Shaping a nanobody against an immunoglobulin domain

A tyrosine sits in a loop of the target, an immunoglobulin domain-containing protein from Boreoeutheria, offering both a ring to lean on and a hydroxyl for hydrogen bonding. Nearby lie a strand with greasy side chains and a cluster of acidic residues. All structures and outcomes here are model predictions, not experimental findings.

The target sequence is MVSAVLSLLCLGLCLGSEDEMKNEKLPKPHLRALPGSEIERHSNVTFQCQSEVQNATFMLGKLQDSGYKQEQNTVGQHAEFLLVDLDPEDAGQYFCAYRTMASHEWSEKSDHLQLTVTDNLDGGRGSPPAKK

The starting nanobody is QVQLAESGGGLVQAGGSLRLSCAASGRTDSLFYMGWFRQAPGKERDFVAGINISSGSTYYADSVKGRFTITRDNYKNTLYLQMDSLKPEDTAVYYCKGSYIDSSIGITNKVWGQGTLVTVSS

In silico complex, binder last:
Amino acid sequence: MVSAVLSLLCLGLCLGSEDEMKNEKLPKPHLRALPGSEIERHSNVTFQCQSEVQNATFMLGKLQDSGYKQEQNTVGQHAEFLLVDLDPEDAGQYFCAYRTMASHEWSEKSDHLQLTVTDNLDGGRGSPPAKK
Amino acid sequence: QVQLAESGGGLVQAGGSLRLSCAASGRTDSLFYMGWFRQAPGKERDFVAGINISSGSTYYADSVKGRFTITRDNYKNTLYLQMDSLKPEDTAVYYCKGSYIDSSIGITNKVWGQGTLVTVSS
């Protein structure tokens, strides 16, 4: 008796939630880089993608590189993507998105985050012209 | 998970040509980028050429544009570097690099070959 009632209520709530999620635009997540977005060559960076929903699949993508895509399921509201031993080819604009079980479509993309990888041991931004 | 093996290095006179090969094995479907880097004695490892696996787009360091050609054989999972008009400053150990996604832990990582020596004499 109680089990059947709870099942009907759960089914009703699940159906309502699915319809609502299908009609709503999923808000974009927030992407940030740790320890920052300007990283020395051979260092690591962690991208954190944060949403307002739980139990989502997150993805990390890169502009102009459609073959670059990482996915991660999580029970929380964020995912972390570790990029190891950075080189200049890792530089570029990254974004993330998420999807839920109710929506099979990705949310809007996060704001793009420019990753810069420096290999300059002189601490300069290129060679200044010889002067004086 | 992914292993890379270079071959084709050797001694060549200036103006000559060499073709380097890099055979990929293991979880090669996780690769999204491959490239060639080189390290001259006392220098840092420098980018030479790269290829995006899905798009086929190629990239070259300015110092090798027009002389070197990167290609990949999709069926053999083998990356090639054709090096023409070689100069003594091209002398270096050449490394094949692969960038891959370990989907089990959500990590983008790199794998390197052991290197192959190219010596260009004048």

Numbering runs sequentially along each chain, without an antibody scheme. Edits are always in the binder, and each variant is built on and compared with the working design, the best so far.

The binder's Thr108, in CDR3, hydrogen bonds to the target's Tyr68 and Gln70, rests on Leu83, and pairs its backbone with Leu82 and Val84. What does p.Thr108Leu do to the interaction? It is predicted to loosen it greatly, leaving no reliable binding arrangement. Leucine has no polar group, so lost hydrogen bonds are a likely cause.

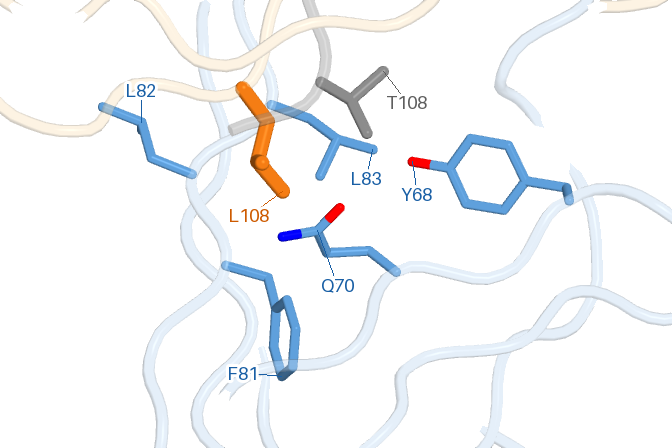
The edit p.Thr108Leu near the target's Tyr68, Gln70 and Leu83, with the old side chain gray, the new one orange and target residues blue. Only one of the repeated predictions is pictured each time, with dashes for its possible hydrogen bonds; the text follows the consensus of the predictions, so the two can differ.

The binder's Tyr33, in CDR1, lies against the target's Glu89. Does p.Tyr33Arg raise, lower or preserve binding? It raises predicted binding sharply and enters the working design. Arginine forms salt bridges with the target's Asp65 and Asp90 and hydrogen bonds to the Glu89 backbone. The pose shifts, bringing the binder's Tyr59 to Glu89 too. A positive charge probably suits this acidic patch, despite the target's nearby Lys62.

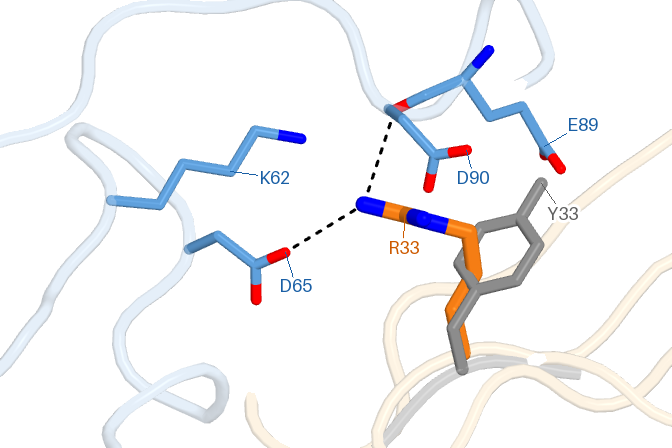
The edit p.Tyr33Arg with the target's Lys62, Asp65, Glu89 and Asp90.

The binder's Thr108 now nestles against the target's Tyr68 and Leu83, still hydrogen bonded to the tyrosine. Does p.Thr108Trp improve the fit? No, predicted binding is far worse, and the model cannot place the binder with confidence. The rigid indole probably cannot fit here while supplying that hydrogen bond.

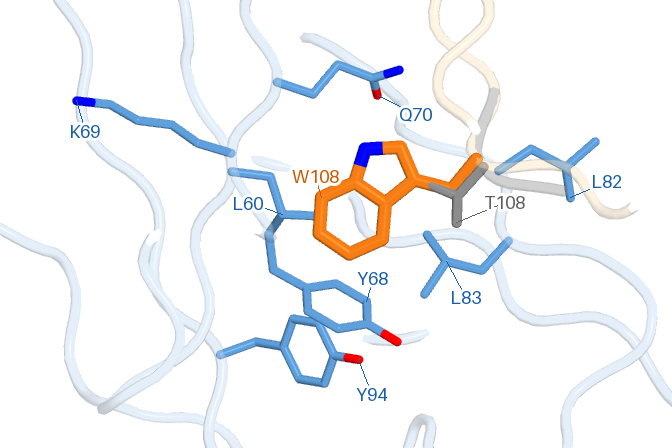
The edit p.Thr108Trp with the target's Tyr68, Gln70, Leu82 and Leu83.

The binder's Phe32, in CDR1, leans on the target's Tyr68. Its Lys110, in CDR3, forms salt bridges with the target's Asp87 and Asp90 and hydrogen bonds to the Asp85 backbone. What does p.Phe32Leu + p.Lys110Phe do? It weakens the modelled interaction severely, and no trustworthy pose emerges. A greasy ring among acids is a plausible culprit, though the edits are not separated.

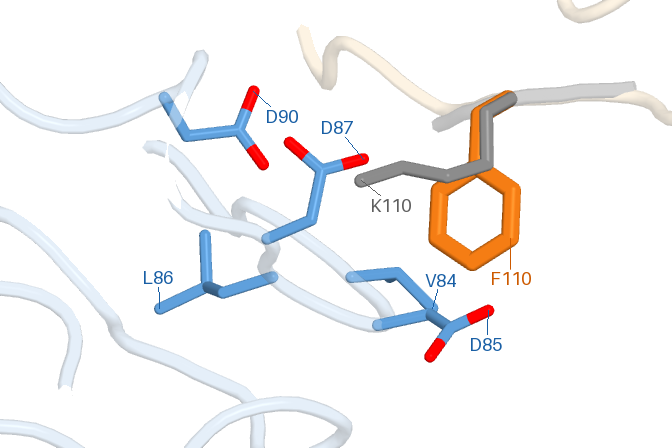
The edit p.Lys110Phe, laid onto the earlier design's pose, with the target's Asp85, Asp87 and Asp90.

In the binder's CDR3, Ser103 has no lasting contact, while Gly106 pairs its backbone with the target's Leu82. Does binding rise, fall or hold with p.Ser103Tyr + p.Gly106Pro? It is predicted to fall. Tyrosine only grazes the target's Lys69, while proline meets Gln72 and Phe81 and keeps the backbone link. Proline may strain the loop, but the contacts do not explain the loss.

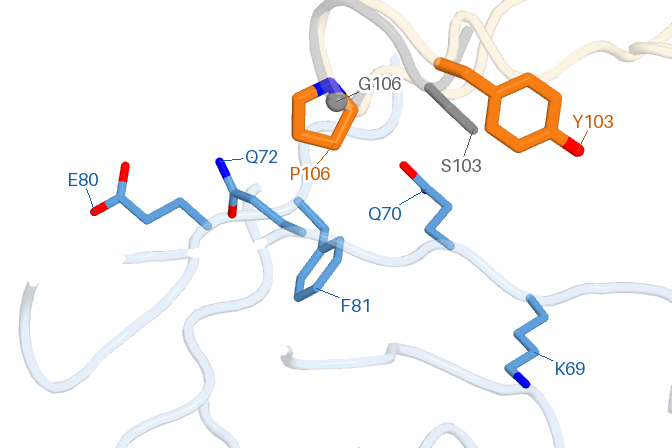
The edits p.Ser103Tyr + p.Gly106Pro with the target's Lys69, Gln72 and Phe81.

The binder's Arg33 engages the target's Asp65, Glu89 and Asp90, and its Thr108 holds Tyr68 and Leu83. Does p.Arg33Leu + p.Thr108Ala make a better match? No, computed binding is much worse, with no dependable placement. Both edits remove polar groups that bond to the target, so either could be responsible.

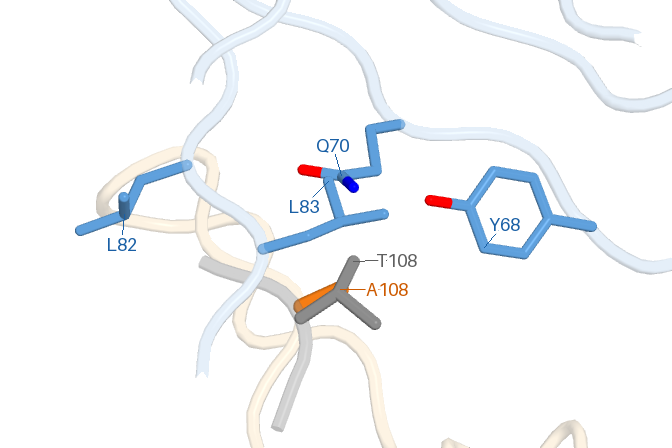
The edit p.Thr108Ala with the target's Tyr68, Gln70 and Leu83.

The binder's Ile101, in CDR3, sits against the target's Tyr68 and Gln70. How does p.Ile101Pro affect the interaction? It is expected to loosen it drastically, and the pose becomes uncertain. Proline offers less reach and restricts the backbone, which may disturb both the contact and the loop's shape.

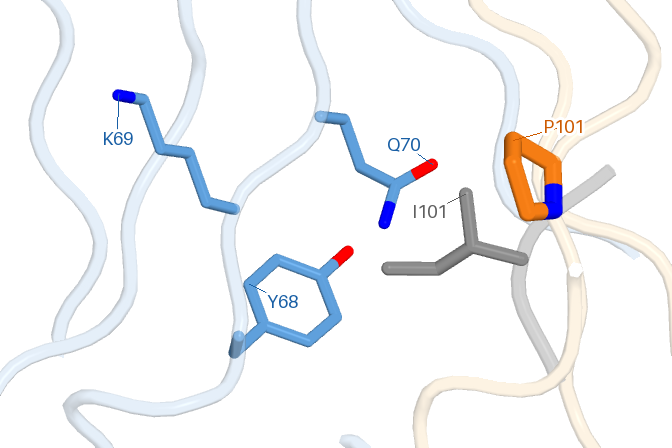
The edit p.Ile101Pro with the target's Tyr68, Lys69 and Gln70.

The binder's Asn52, in CDR2, just brushes the target's Asp65, while its Arg33 bridges Asp65 and Asp90. Does p.Arg33Asn + p.Asn52Ser raise, lower or preserve binding? It lowers predicted binding steeply, leaving no convincing complex. Asparagine is polar but short and uncharged, so losing arginine's reach and charge is the likelier explanation, although serine may contribute.

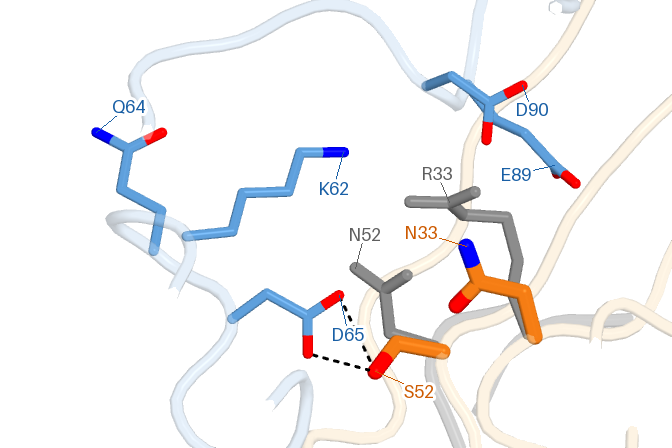
The edits p.Arg33Asn + p.Asn52Ser with the target's Asp65, Glu89 and Asp90.

In CDR3, the binder's Ile107 touches the target's Leu82, and its Asn109 touches Val84. Does p.Ile107Val + p.Asn109Asp improve complementarity? No, predicted binding is about unchanged, and the working design stays. Both contacts survive, probably because each replacement resembles the original in shape.

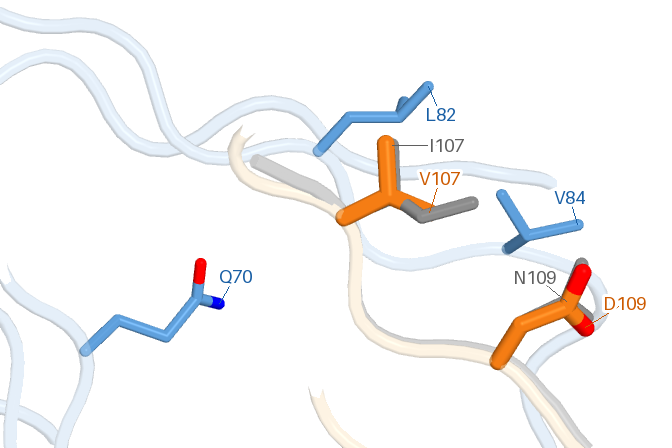
The edits p.Ile107Val + p.Asn109Asp with the target's Leu82 and Val84.

The binder's Phe32 rests on the target's Tyr68, and its Gly50, in CDR2, scarcely reaches Glu89. What does p.Phe32Leu + p.Gly50Met do to the interaction? It loosens it in the model. Leucine still touches the tyrosine and methionine meets the glutamate, but salt bridges vanish from the binder's Arg33 to the target's Asp65 and from the binder's Lys97 to Glu89. Methionine may crowd this charged network, though leucine could share the blame.

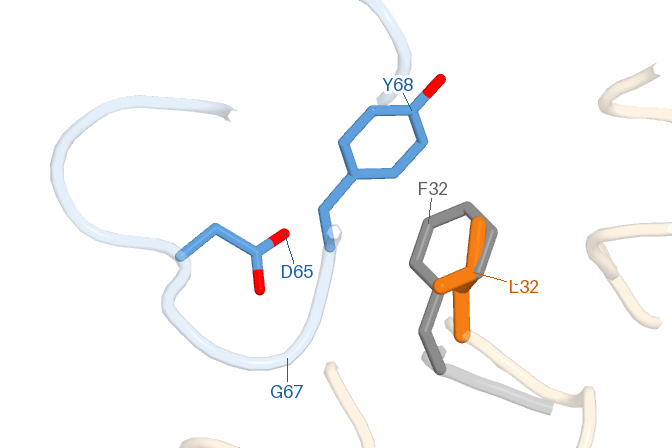
The edit p.Phe32Leu with the target's Asp65, Gly67 and Tyr68.

The binder's Ser103 still lacks a steady partner, while its Lys110 engages the target's Asp85, Asp87 and Asp90. Does binding rise, fall or hold with p.Ser103Asn + p.Lys110Asn? It is predicted to rise, and both edits join the working design. The binder's Asn103 hydrogen bonds to the target's Glu71 backbone, and Asn110 to the backbone of Val84 and Asp85. The binder's Phe37 also reaches the target's Asp87. These gains seem to outweigh losing lysine's salt bridges and the binder's links from Arg33 and Ser54 to the target's Asp65 and Gly67, but neither edit can be credited alone.

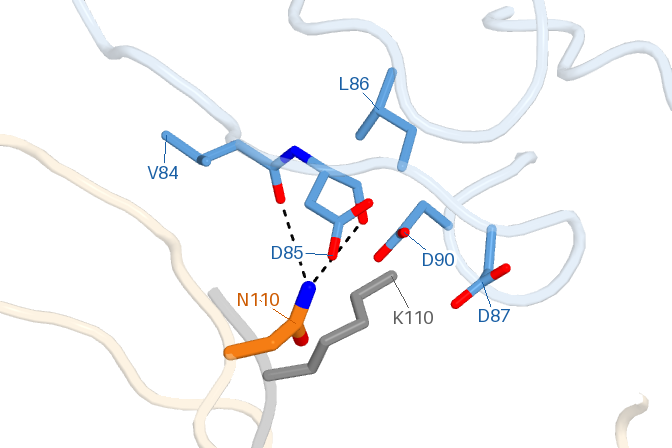
The edit p.Lys110Asn with the target's Val84, Asp85, Asp87 and Asp90.

The binder's Asn109 remains against the target's Val84. Does p.Asn109Asp by itself improve the fit? No, computed binding holds about level, and asparagine stays. Aspartate keeps the contact, suggesting that shape matters more than charge here.

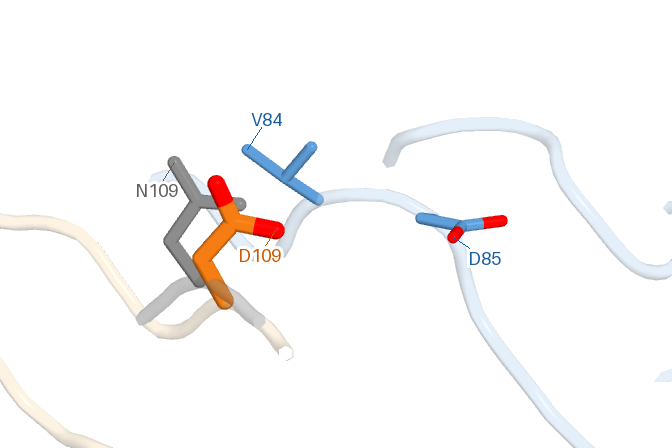
The edit p.Asn109Asp with the target's Val84 and Asp85.

The binder's Gly106 shares a backbone hydrogen bond with the target's Leu82. What does p.Gly106Trp do to the interaction? It is predicted to weaken it greatly. Tryptophan meets the target's Gln72, but the backbone bond disappears, as does a hydrogen bond from the binder's Asn52 to the target's Asp65. As with proline, this suggests that the loop needs glycine's smallness or flexibility.

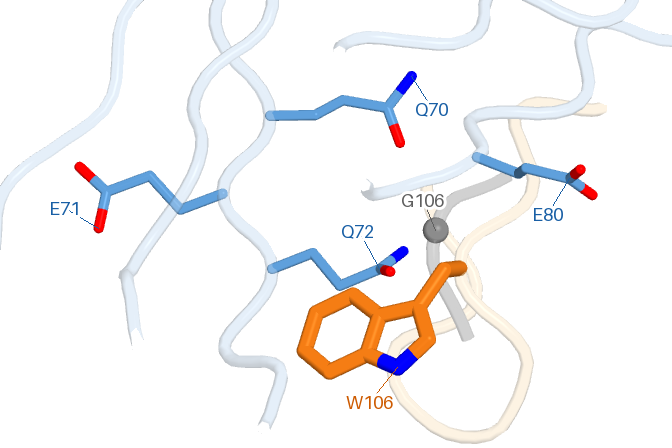
The edit p.Gly106Trp with the target's Gln70, Gln72 and Glu80.

The binder's Asn110 hydrogen bonds to the backbone of the target's Val84 and Asp85. Does p.Asn110Asp raise, lower or preserve binding? It lowers predicted binding sharply, with no reliable pose. Unlike lysine and asparagine, aspartate cannot donate a side-chain hydrogen bond, and the neighboring target acids probably repel it.

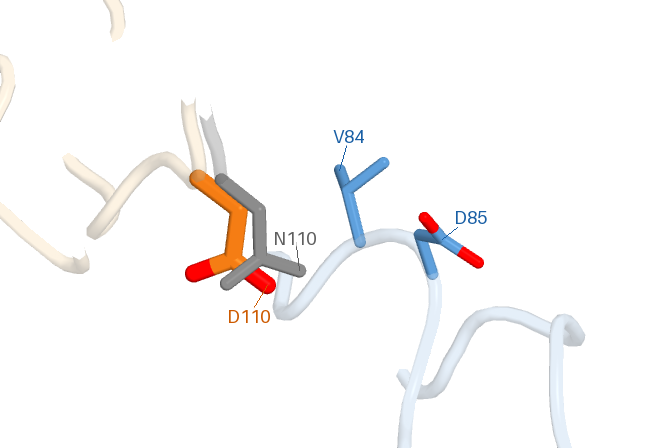
The edit p.Asn110Asp, laid onto the earlier design's pose, with the target's Val84 and Asp85.

The binder's Asn109 lies on the target's greasy Val84. Does p.Asn109Met make a better match? No, modelled binding is far worse. Methionine finds no steady contact, and the binder's Arg33 loses its hydrogen bond to the target's Glu89 backbone. The position may need the compact polar shape shared by asparagine and aspartate.

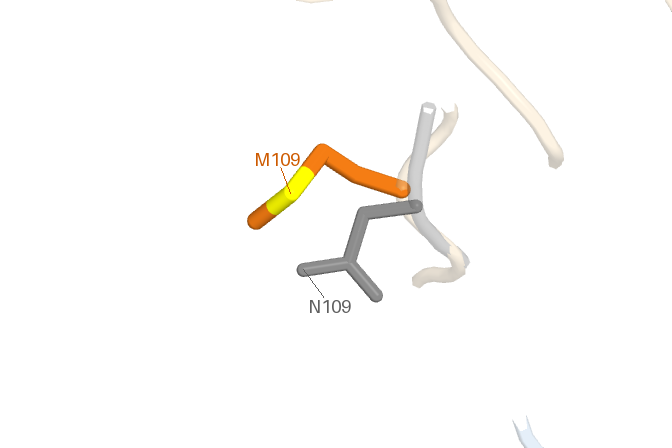
The edit p.Asn109Met, with the old binder laid onto the new pose and no target residue close enough to draw.

The binder's Ser54, in CDR2, skims the target's Asp65 and Gly67, while its Thr108 hydrogen bonds to Tyr68 and Gln70 and rests on Leu83. What does p.Ser54His + p.Thr108Gln do to the interaction? It is predicted to tighten it, and both edits are kept. Histidine settles against the target's Gly67. Glutamine retains the backbone pairing and the tyrosine bond, and trades the target's Gln70 for Asp90. Hydrogen bonds from the binder's Asn52, Ile107 and Asn110 to the target's Asp65, Gln70 and Val84, respectively, are lost. A flexible polar side chain plausibly fits where leucine and tryptophan do not, though histidine may supply the gain.

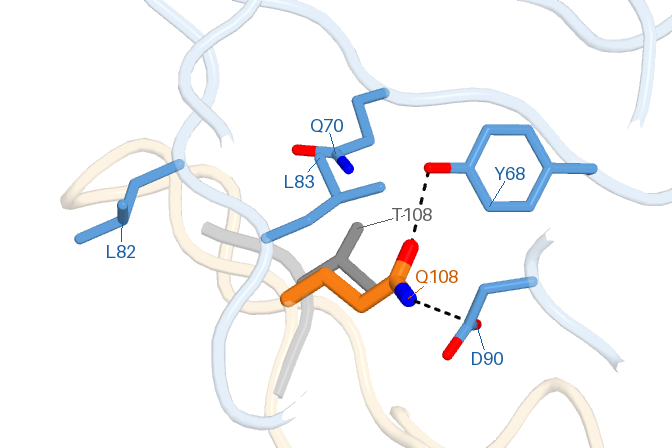
The edit p.Thr108Gln with the target's Tyr68, Gln70, Leu83 and Asp90.

The best design overall carries p.Tyr33Arg + p.Ser54His + p.Ser103Asn + p.Thr108Gln + p.Lys110Asn. It is predicted to bind far better than the start, with a confidently modelled interface.

Its sequence is QVQLAESGGGLVQAGGSLRLSCAASGRTDSLFRMGWFRQAPGKERDFVAGINIHSGSTYYADSVKGRFTITRDNYKNTLYLQMDSLKPEDTAVYYCKGSYIDNSIGIQNNVWGQGTLVTVSS

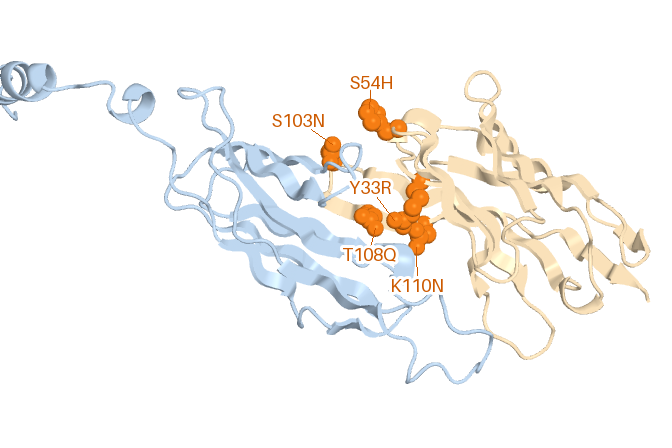
The whole final complex, with the target pale blue, the binder pale orange and side chains that differ from the start as orange spheres.

The predictions favor a binder whose CDR3 pairs its backbone with the target's Leu82 and Val84. In that loop they favor glycine at 106, a branched greasy residue at 107, asparagine or aspartate at 109, and hydrogen bond donors at 108 and 110, best seen as glutamine and asparagine. The binder's Phe32 and Ile101 cover the target's Tyr68, while its Arg33 and Lys97 answer the target's acidic Asp87, Glu89 and Asp90. The binder's His54 and Asn103 add contacts, though each is tested only in a pair.

The predictions disfavor removing the binder's charge at 33, or placing proline at 101, bulk at 106, leucine or tryptophan at 108, methionine at 109 or an acid at 110. Above all, they favor preserving the loop's backbone pairing and meeting the target's acids with positive or neutral polar side chains.